# Mutating a minibinder against a SnoaL-like domain-containing protein

The target was a SnoaL-like domain-containing protein from Hyphomicrobiales.

Target sequence: MRPASLCEVVERARGGDWDHHLQNFLDAFYALDGDITAQGAMIAEDPGFLGDARPDAFLGGVGEHLARRWRLRFIPAWVRHEARYLDTAMFVPDERNLRTYLLCVSPVSFRPWLIFTGPDPLQRARFPYHRGVVRMPLTFPQGPAAAALFEPER

Starting binder sequence: SKAEKIQDAIISVYKEIGEEELDDLLNDVAAKATAKAAAQGKELNEYNDGDEQFKILEPLLRKMLRKNFGIELDDDDD

A model of the two together, with the target as the first chain:
Amino acid sequence: MRPASLCEVVERARGGDWDHHLQNFLDAFYALDGDITAQGAMIAEDPGFLGDARPDAFLGGVGEHLARRWRLRFIPAWVRHEARYLDTAMFVPDERNLRTYLLCVSPVSFRPWLIFTGPDPLQRARFPYHRGVVRMPLTFPQGPAAAALFEPER
Amino acid sequence: SKAEKIQDAIISVYKEIGEEELDDLLNDVAAKATAKAAAQGKELNEYNDGDEQFKILEPLLRKMLRKNFGIELDDDDD
């Protein structure tokens, strides 16, 4: 059974296979396409911390990216928790000759946390894959004004 | 290397000045680099030759850093 929330991702990832559990979660999230209330519920609860700086920072990016890209009702406050910020840059993929490209294209949900990825880091082959999804431009609400409009109390 | 100096400068700006202005500037560089690559029949992505992509990105990033933050990077480090 696929994880129904990021909380379940963290709980299952304590037994290992962080990438696998996140991927299954994303497939479940994308299978709810068109139901933003159900999708919002999947990221609403604070998943806490795995205790590994990289997955814990990446979780914040995941929550914010999904909320922004699917235009969910709220960006959960837990995504910006101070303890999720990295001190050292994380590149995905970690290849030296790609770093300047990644710095320029990493989504705004990841880049300020010092996470530098391709332009669609949460893409799955089947979901939200439609014709040419990898090449489709992402449209995000931008900046503090967008975050303030979506930010509920903690 | 040139790439490492640019990387370090951008990360330093993120740590000091705030994210919103730098994100807009980096998105603008990405758009310009994409257009320049397309004019040469090339596509920028995470799968293509990074050294060729850096040739397009480096002058744009260097110009952005100089104009917006007063950061001058040494051209002659090799």

All structures here were predicted, and every binding outcome was computed from them rather than measured.

## Design 1: valine 29 to leucine, leucine 44 to histidine, aspartate 51 to asparagine, leucine 61 to phenylalanine

With these four mutations, the binder was predicted to bind far less strongly than its parent, the best design so far, here the starting sequence. Binder Leu44 had rested against target Tyr101, and Leu61 against target Thr100 and Cys104, while Val29 and Asp51 only grazed the target. The variant could not be placed reliably, so no single mutation could be blamed. None was kept.

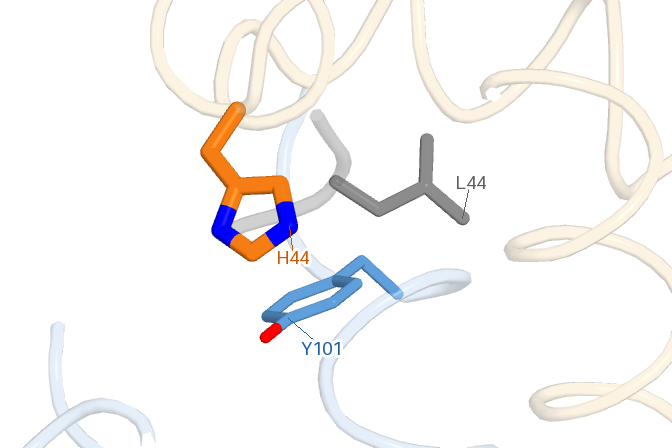
Leucine 44 to histidine beside target Tyr101, overlaid on the parent's pose, with the old side chain gray, the new one orange and target residues blue. Throughout, dashed lines are the polar contacts of just the one model drawn; only those that persist from model to model count as bonds in the text.

## Design 2: leucine 57 to aspartate

Predicted binding after this mutation was far worse than the parent's. Leu57, in the binder's third helix, had covered target Thr100 and Tyr101, and no dependable complex emerged with aspartate. A short, charged side chain probably lost that hydrophobic contact and was costly to bury. Leucine stayed.

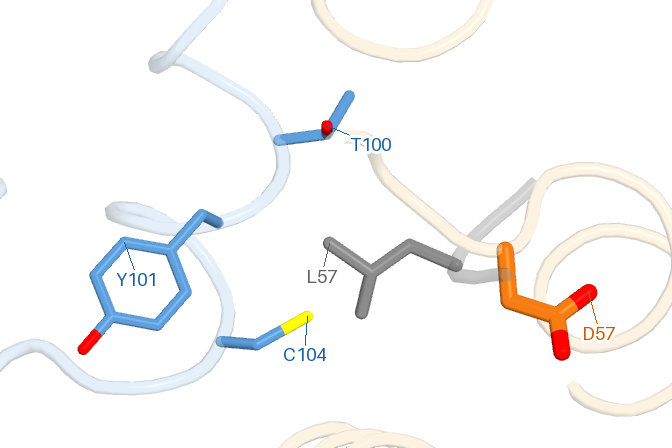
Leucine 57 to aspartate, overlaid on the parent's pose, with target Thr100, Tyr101 and Cys104.

## Design 3: leucine 26 to tyrosine

Given tyrosine at position 26, the variant was expected to fall far short of the parent in binding. Leu26, in the binder's second helix, had touched target Cys104 and Arg111; tyrosine touched only Arg111. That arginine also lost its backbone hydrogen bond with binder Asp23 and its hydrogen bond with binder Asn27, suggesting that the bulky ring disturbed the polar network. The mutation was dropped.

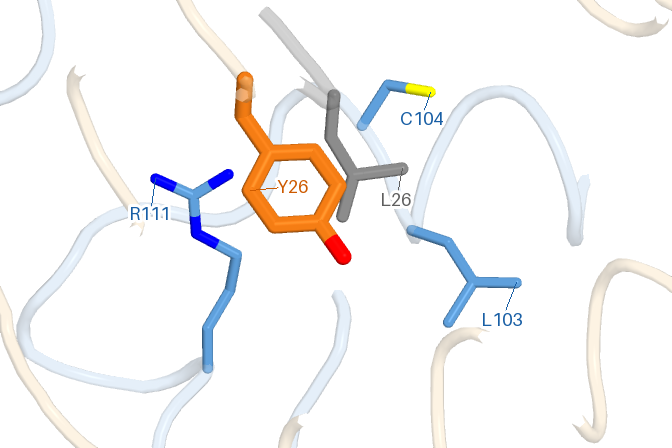
Leucine 26 to tyrosine, with target Leu103, Cys104 and Arg111.

## Design 4: aspartate 23 to histidine, leucine 44 to valine, glutamine 53 to arginine

This variant was modelled as a weaker binder than the parent. Binder His23 still lay against target Val108, but lacked the aspartate's salt bridge and backbone hydrogen bond to target Arg111. Binder Val44 and Arg53 both contacted target Tyr101. The lost charge pair was a plausible cause, though it was not isolated. The parent stood.

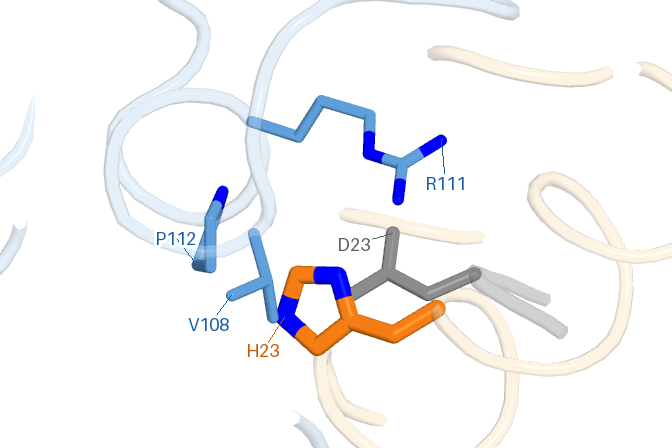
Aspartate 23 to histidine, with target Val108, Arg111 and Pro112.

## Design 5: tyrosine 14 to arginine

With arginine at position 14, the binder was predicted to bind less strongly. Tyr14, in its first helix, had hydrogen-bonded to target Arg111 and nestled among Arg111, Pro112, Leu114 and Phe116. Arginine reached only Pro112, touching it and hydrogen-bonding to its backbone. A flexible cation probably suited this largely nonpolar patch poorly, especially beside another arginine. Tyrosine was retained.

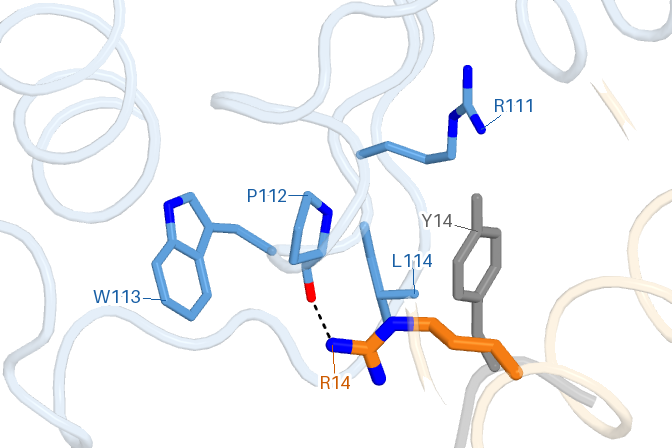
Tyrosine 14 to arginine, with the parent overlaid on the new pose beside target Arg111, Pro112, Trp113 and Leu114.

## Design 6: aspartate 23 to glutamate, asparagine 27 to lysine, leucine 44 to isoleucine, glutamine 53 to phenylalanine

Computed binding after these mutations was far worse than the parent's. Binder Asp23 and Asn27 had both bonded to target Arg111, while Leu44 and, faintly, Gln53 had met target Tyr101. A longer acid and a new positive charge may have upset the Arg111 site, but there was no trustworthy pose to confirm it. All were discarded.

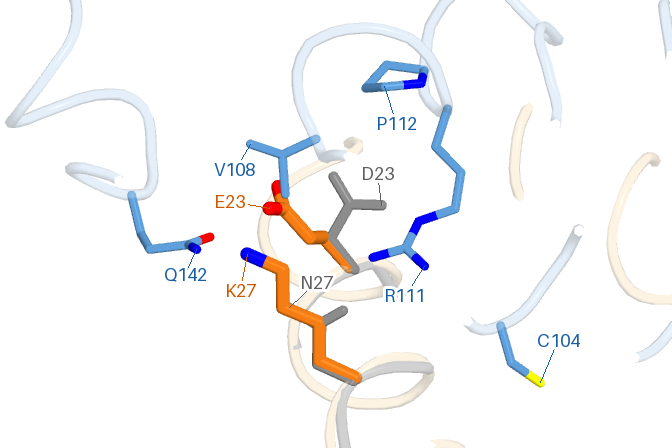
Aspartate 23 to glutamate and asparagine 27 to lysine, overlaid on the parent's pose, with target Val108, Arg111 and Pro112.

## Design 7: glutamate 19 to aspartate, leucine 26 to methionine, aspartate 51 to valine

The variant was expected to trail the parent in binding by a wide margin. Binder Glu19 had leaned on target Pro112, Leu26 on target Cys104 and Arg111, and Asp51 had brushed target Asn97. The variant's placement was uncertain, so contacts could not explain the loss. The parent remained.

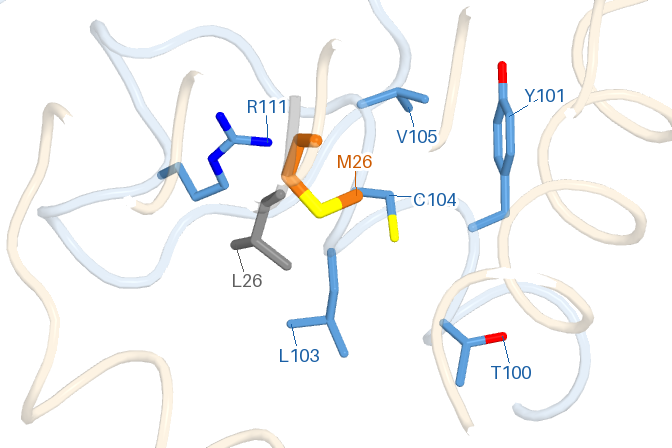
Leucine 26 to methionine, overlaid on the parent's pose, with target residues including Cys104 and Arg111.

## Design 8: leucine 44 to phenylalanine

The Phe44 variant was a stronger predicted binder than the parent. This binder loop position still met target Tyr101, now with an aromatic ring. Nearby, binder Glu46 gained hydrogen bonds to Tyr101, including a backbone bond. Binder Gln7 left target Phe91 and hydrogen-bonded to target Thr100. The larger ring may have seated the loop better against the tyrosine. This design became the parent.

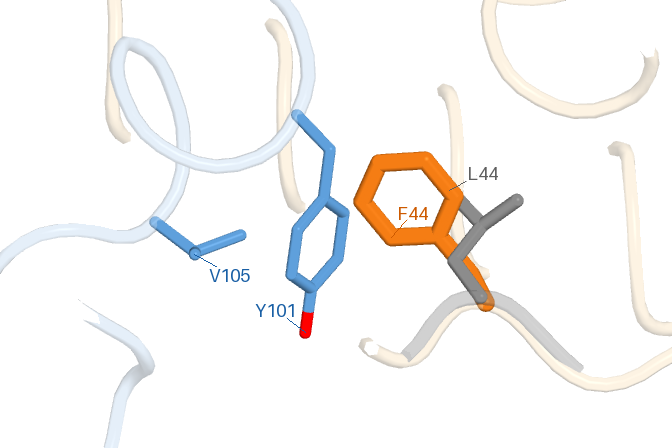
Leucine 44 to phenylalanine, with the earlier binder overlaid on the new pose beside target Tyr101 and Val105.

## Design 9: glutamine 7 to glutamate, isoleucine 17 to glycine, leucine 61 to isoleucine

With these mutations, the binder was predicted to bind more strongly. Its residue 7 stayed against target Arg99 and Leu103, but traded the hydrogen bond to Thr100 for a salt bridge with Arg99. Binder residue 17 had no lasting contact in either form, and residue 61 remained on target Cys104. The new charge pair was the most visible explanation, although it was not tested alone. All three were carried forward.

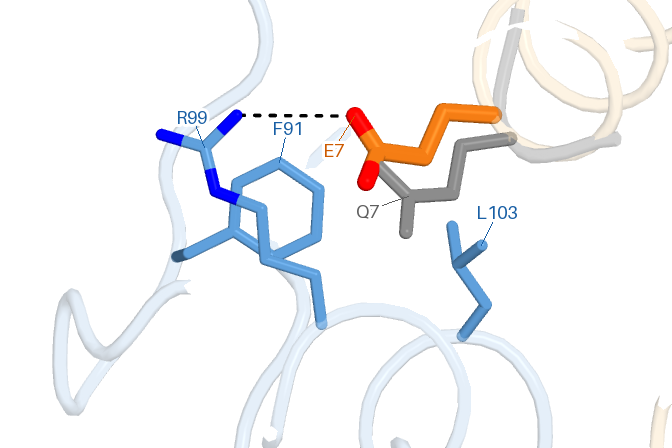
Glutamine 7 to glutamate, with the earlier binder overlaid on the new pose beside target Phe91, Arg99 and Leu103.

## Design 10: asparagine 27 to aspartate, lysine 63 to glutamate, phenylalanine 69 to tyrosine

Predicted binding after these mutations was on par with the parent's. Binder Asp27 replaced a hydrogen bond to target Arg111 with a salt bridge, while positions 63 and 69 had no consistent target contact before or after. The parent was kept.

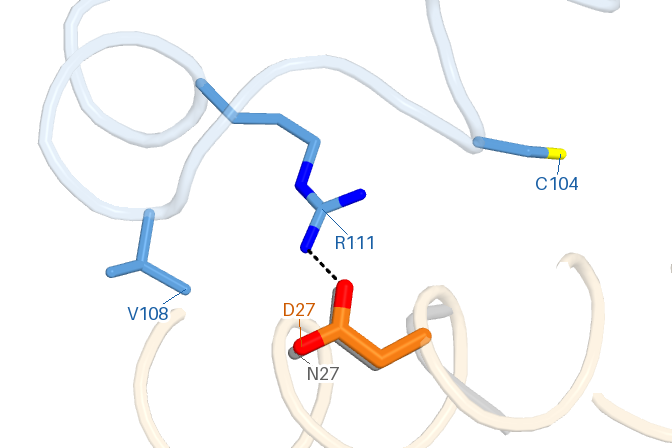
Asparagine 27 to aspartate, with target Cys104, Val108 and Arg111.

## Design 11: glutamine 53 to histidine

Given histidine at position 53, the variant was expected to roughly equal the parent in binding. Binder Gln53 had only skimmed target Tyr101, whereas histidine settled against it. The extra contact apparently added little, and the parent was unchanged.

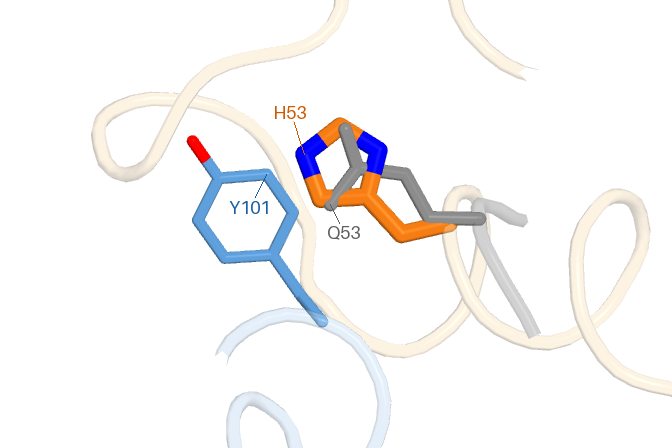
Glutamine 53 to histidine, with target Tyr101.

## Design 12: valine 29 to isoleucine, phenylalanine 44 to proline, glutamine 53 to isoleucine, phenylalanine 54 to leucine

This variant was modelled as a far weaker binder than the parent. Binder Pro44 no longer reached target Tyr101, and Glu46 lost a hydrogen bond to it, although Ile53 now touched it. Binder Leu54 stayed on target Thr100, but Leu57 came off that residue, Asp23 off target Val108, and residue 29 lost its faint contact with target Cys104. Proline removes the aromatic ring and constrains the backbone, so it may have unseated the loop, but its share of the loss was unknown. None was kept.

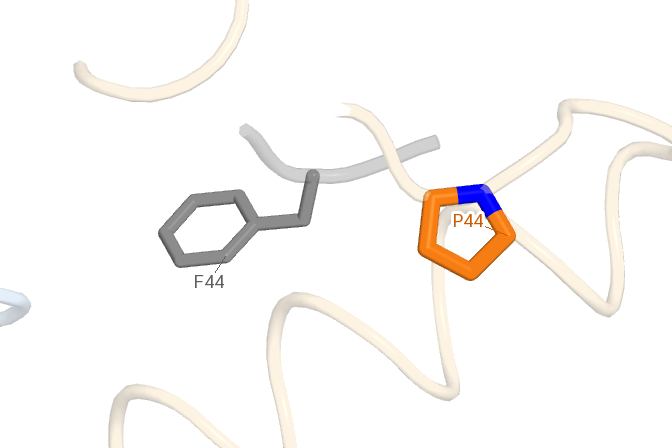
Phenylalanine 44 to proline, with the parent overlaid on the new pose and no target residue near enough to draw.

## Design 13: serine 1 to asparagine, isoleucine 10 to tyrosine, leucine 26 to isoleucine, leucine 57 to phenylalanine

With these mutations, the binder was predicted to bind far less strongly. Its Tyr10 kept target Leu103, added a hydrogen bond to that residue's backbone and reached target Phe116. Binder residue 26 switched from target Arg111 to Cys104, while residues 1 and 57 kept their partners. Despite gains elsewhere, binder Glu7 lost Leu103, Ile11 lost Phe116, and Tyr14 lost its hydrogen bond to Arg111. The new contacts may have displaced more valuable ones along the first helix. The parent stood.

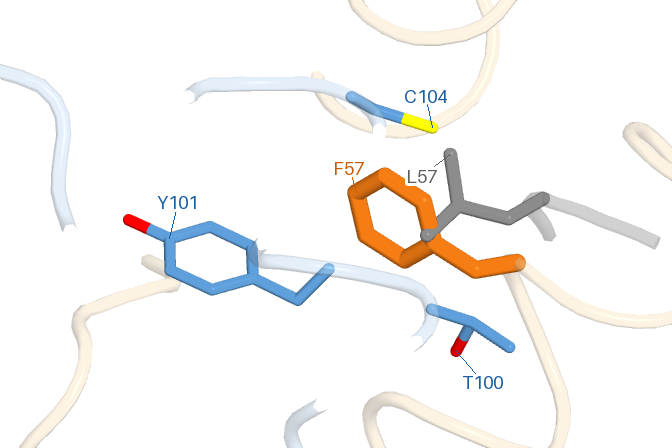
Leucine 57 to phenylalanine, with target Thr100, Tyr101 and Cys104.

## Design 14: isoleucine 11 to methionine

Computed binding after this mutation was far worse than the parent's. Binder Ile11 had fitted among target Ala89, Leu114 and Phe116. Methionine missed Leu114 and the pose shifted, taking binder Tyr14 and Glu19 off target Pro112 and binder Lys15 off Leu114. Both side chains are hydrophobic, so isoleucine's compact, branched shape probably mattered. It was retained.

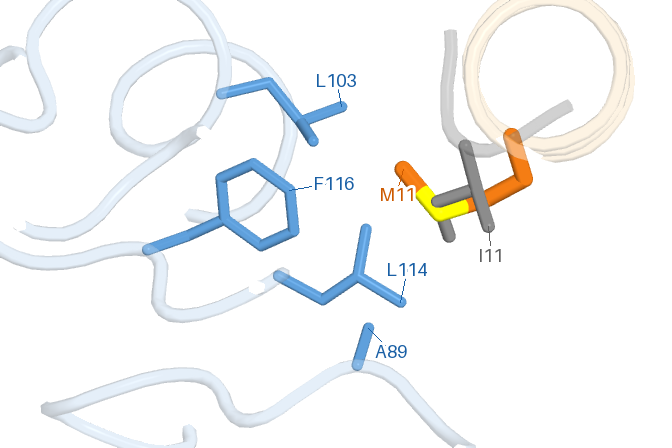
Isoleucine 11 to methionine, with target Ala89, Leu103, Leu114 and Phe116.

## Design 15: valine 13 to isoleucine, glutamate 19 to serine, glutamate 20 to aspartate, glutamine 53 to histidine

Given these mutations, the variant was expected to surpass the parent in binding. Binder Ser19 gave up target Pro112, Asp20 gained target Gly143, and His53 lay against target Tyr101; residue 13 still had no stable contact. His53 alone had made no clear difference, so the gain presumably involved the other mutations, though the contacts did not show which. This design became the parent.

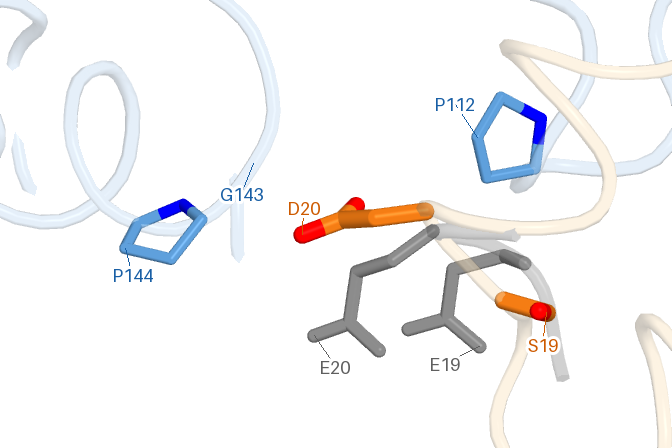
Glutamate 19 to serine and glutamate 20 to aspartate, with target Pro112, Gly143 and Pro144.

## Design 16: glutamate 7 to alanine, phenylalanine 44 to tyrosine, asparagine 45 to isoleucine, glutamate 46 to methionine

This variant was a weaker predicted binder than the parent. Binder Ala7 lost the salt bridge to target Arg99 and scarcely reached target Leu103. The binder's loop also left target Tyr101: Tyr44 moved to target Thr139, Ile45 grazed target Leu138, and Met46 kept none of the glutamate's contacts. Either the lost salt bridge or the loop's departure could have been responsible. All four were dropped.

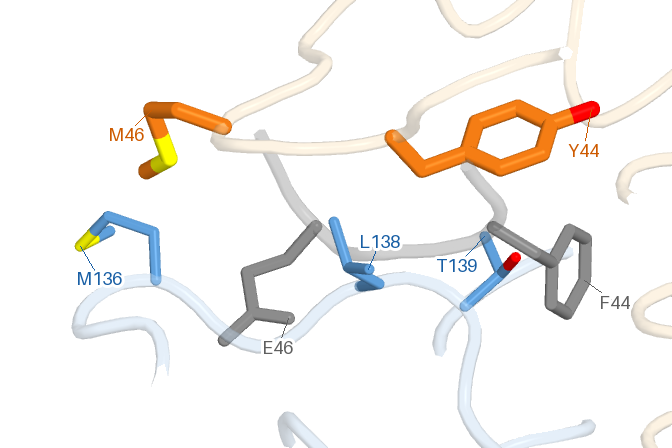
Glutamate 46 to methionine and phenylalanine 44 to tyrosine, with the parent overlaid on the new pose beside target Met136, Leu138 and Thr139.

## Design 17: asparagine 27 to aspartate, lysine 42 to methionine, glutamate 52 to alanine

With these mutations, the binder was predicted to bind about as strongly as the parent. Its Asp27 again formed a salt bridge with target Arg111, and Tyr14 regained target Phe116. Binder positions 42 and 52 made no persistent contact in either form. The parent remained.

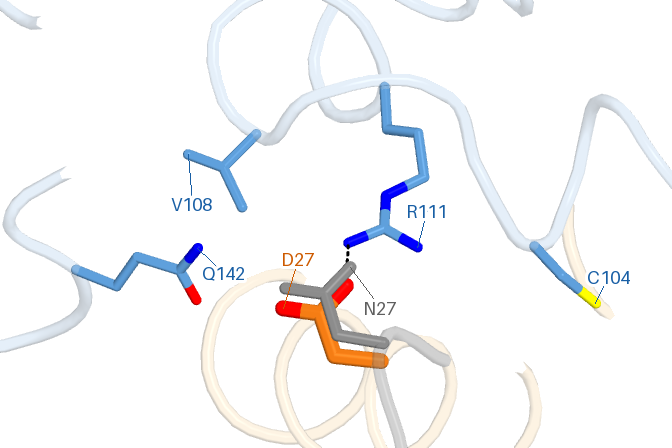
Asparagine 27 to aspartate, with target Cys104, Val108, Arg111 and Gln142.

## Design 18: asparagine 27 to aspartate

Predicted binding after this mutation alone was level with the parent's. The hydrogen bond to target Arg111 once more became a salt bridge. Since binder Asp23 already paired with that arginine, a second acid may have gained little beyond its cost in shedding water. Asparagine stayed.

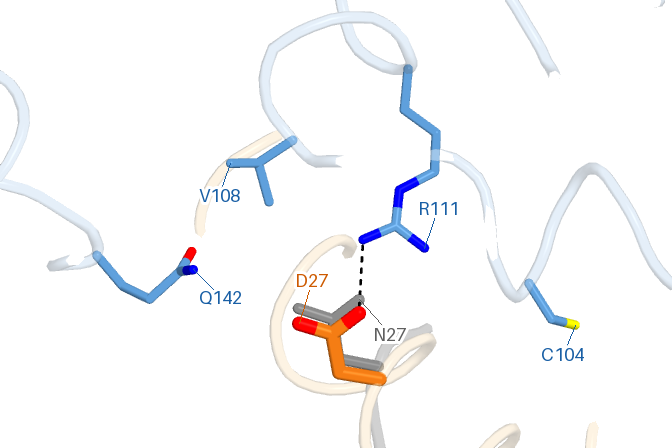
Asparagine 27 to aspartate beside target Cys104, Val108, Arg111 and Gln142.

## The final design

Design 15 was the best overall, with far better predicted binding than the start. It carried the mutations of designs 8, 9 and 15: Glu7, Ile13, Gly17, Ser19, Asp20, Phe44, His53 and Ile61.

Final binder sequence: SKAEKIEDAIISIYKEGGSDELDDLLNDVAAKATAKAAAQGKEFNEYNDGDEHFKILEPLIRKMLRKNFGIELDDDDD

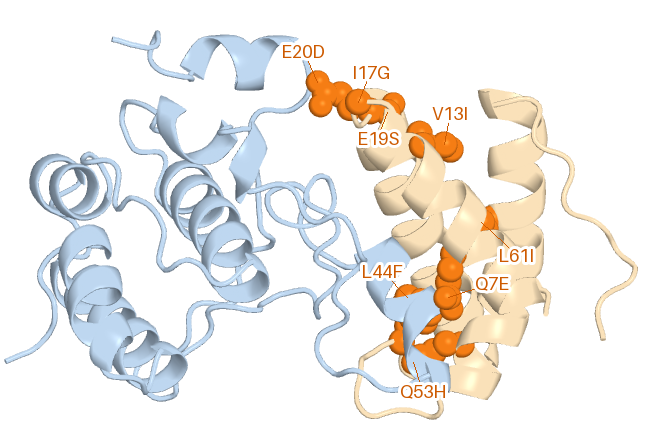
The final complex, with the target pale blue, the binder pale orange and side chains that differ from the start as orange spheres.

## What this target wants from a binder

On the binder's first helix, the predictions favored branched Ile11 against target Ala89, Leu114 and Phe116, and aromatic Tyr14 beside target Arg111 and Pro112. Ile10 supplied hydrophobic contact with target Leu103. An acid at position 7, facing target Arg99, also looked useful, though only grouped mutations supported it.

Around target Arg111, they favored an aspartate at binder position 23, leucine at 26, and either asparagine or aspartate at 27. Along target Thr100, Tyr101 and Cys104, they favored a hydrophobic binder face of Phe54, Leu57 and Ile61, with Phe44 and hydrogen-bonding Glu46 holding the loop against Tyr101.

The clearest things to avoid, each lowering predicted binding on its own, were methionine at binder position 11, arginine at 14, tyrosine at 26 and aspartate at 57. Combinations that removed Asp23 or drew the loop off target Tyr101 were also disfavored. Overall, the predictions favored keeping these well-fitted anchors, and an added contact did not by itself mean a gain.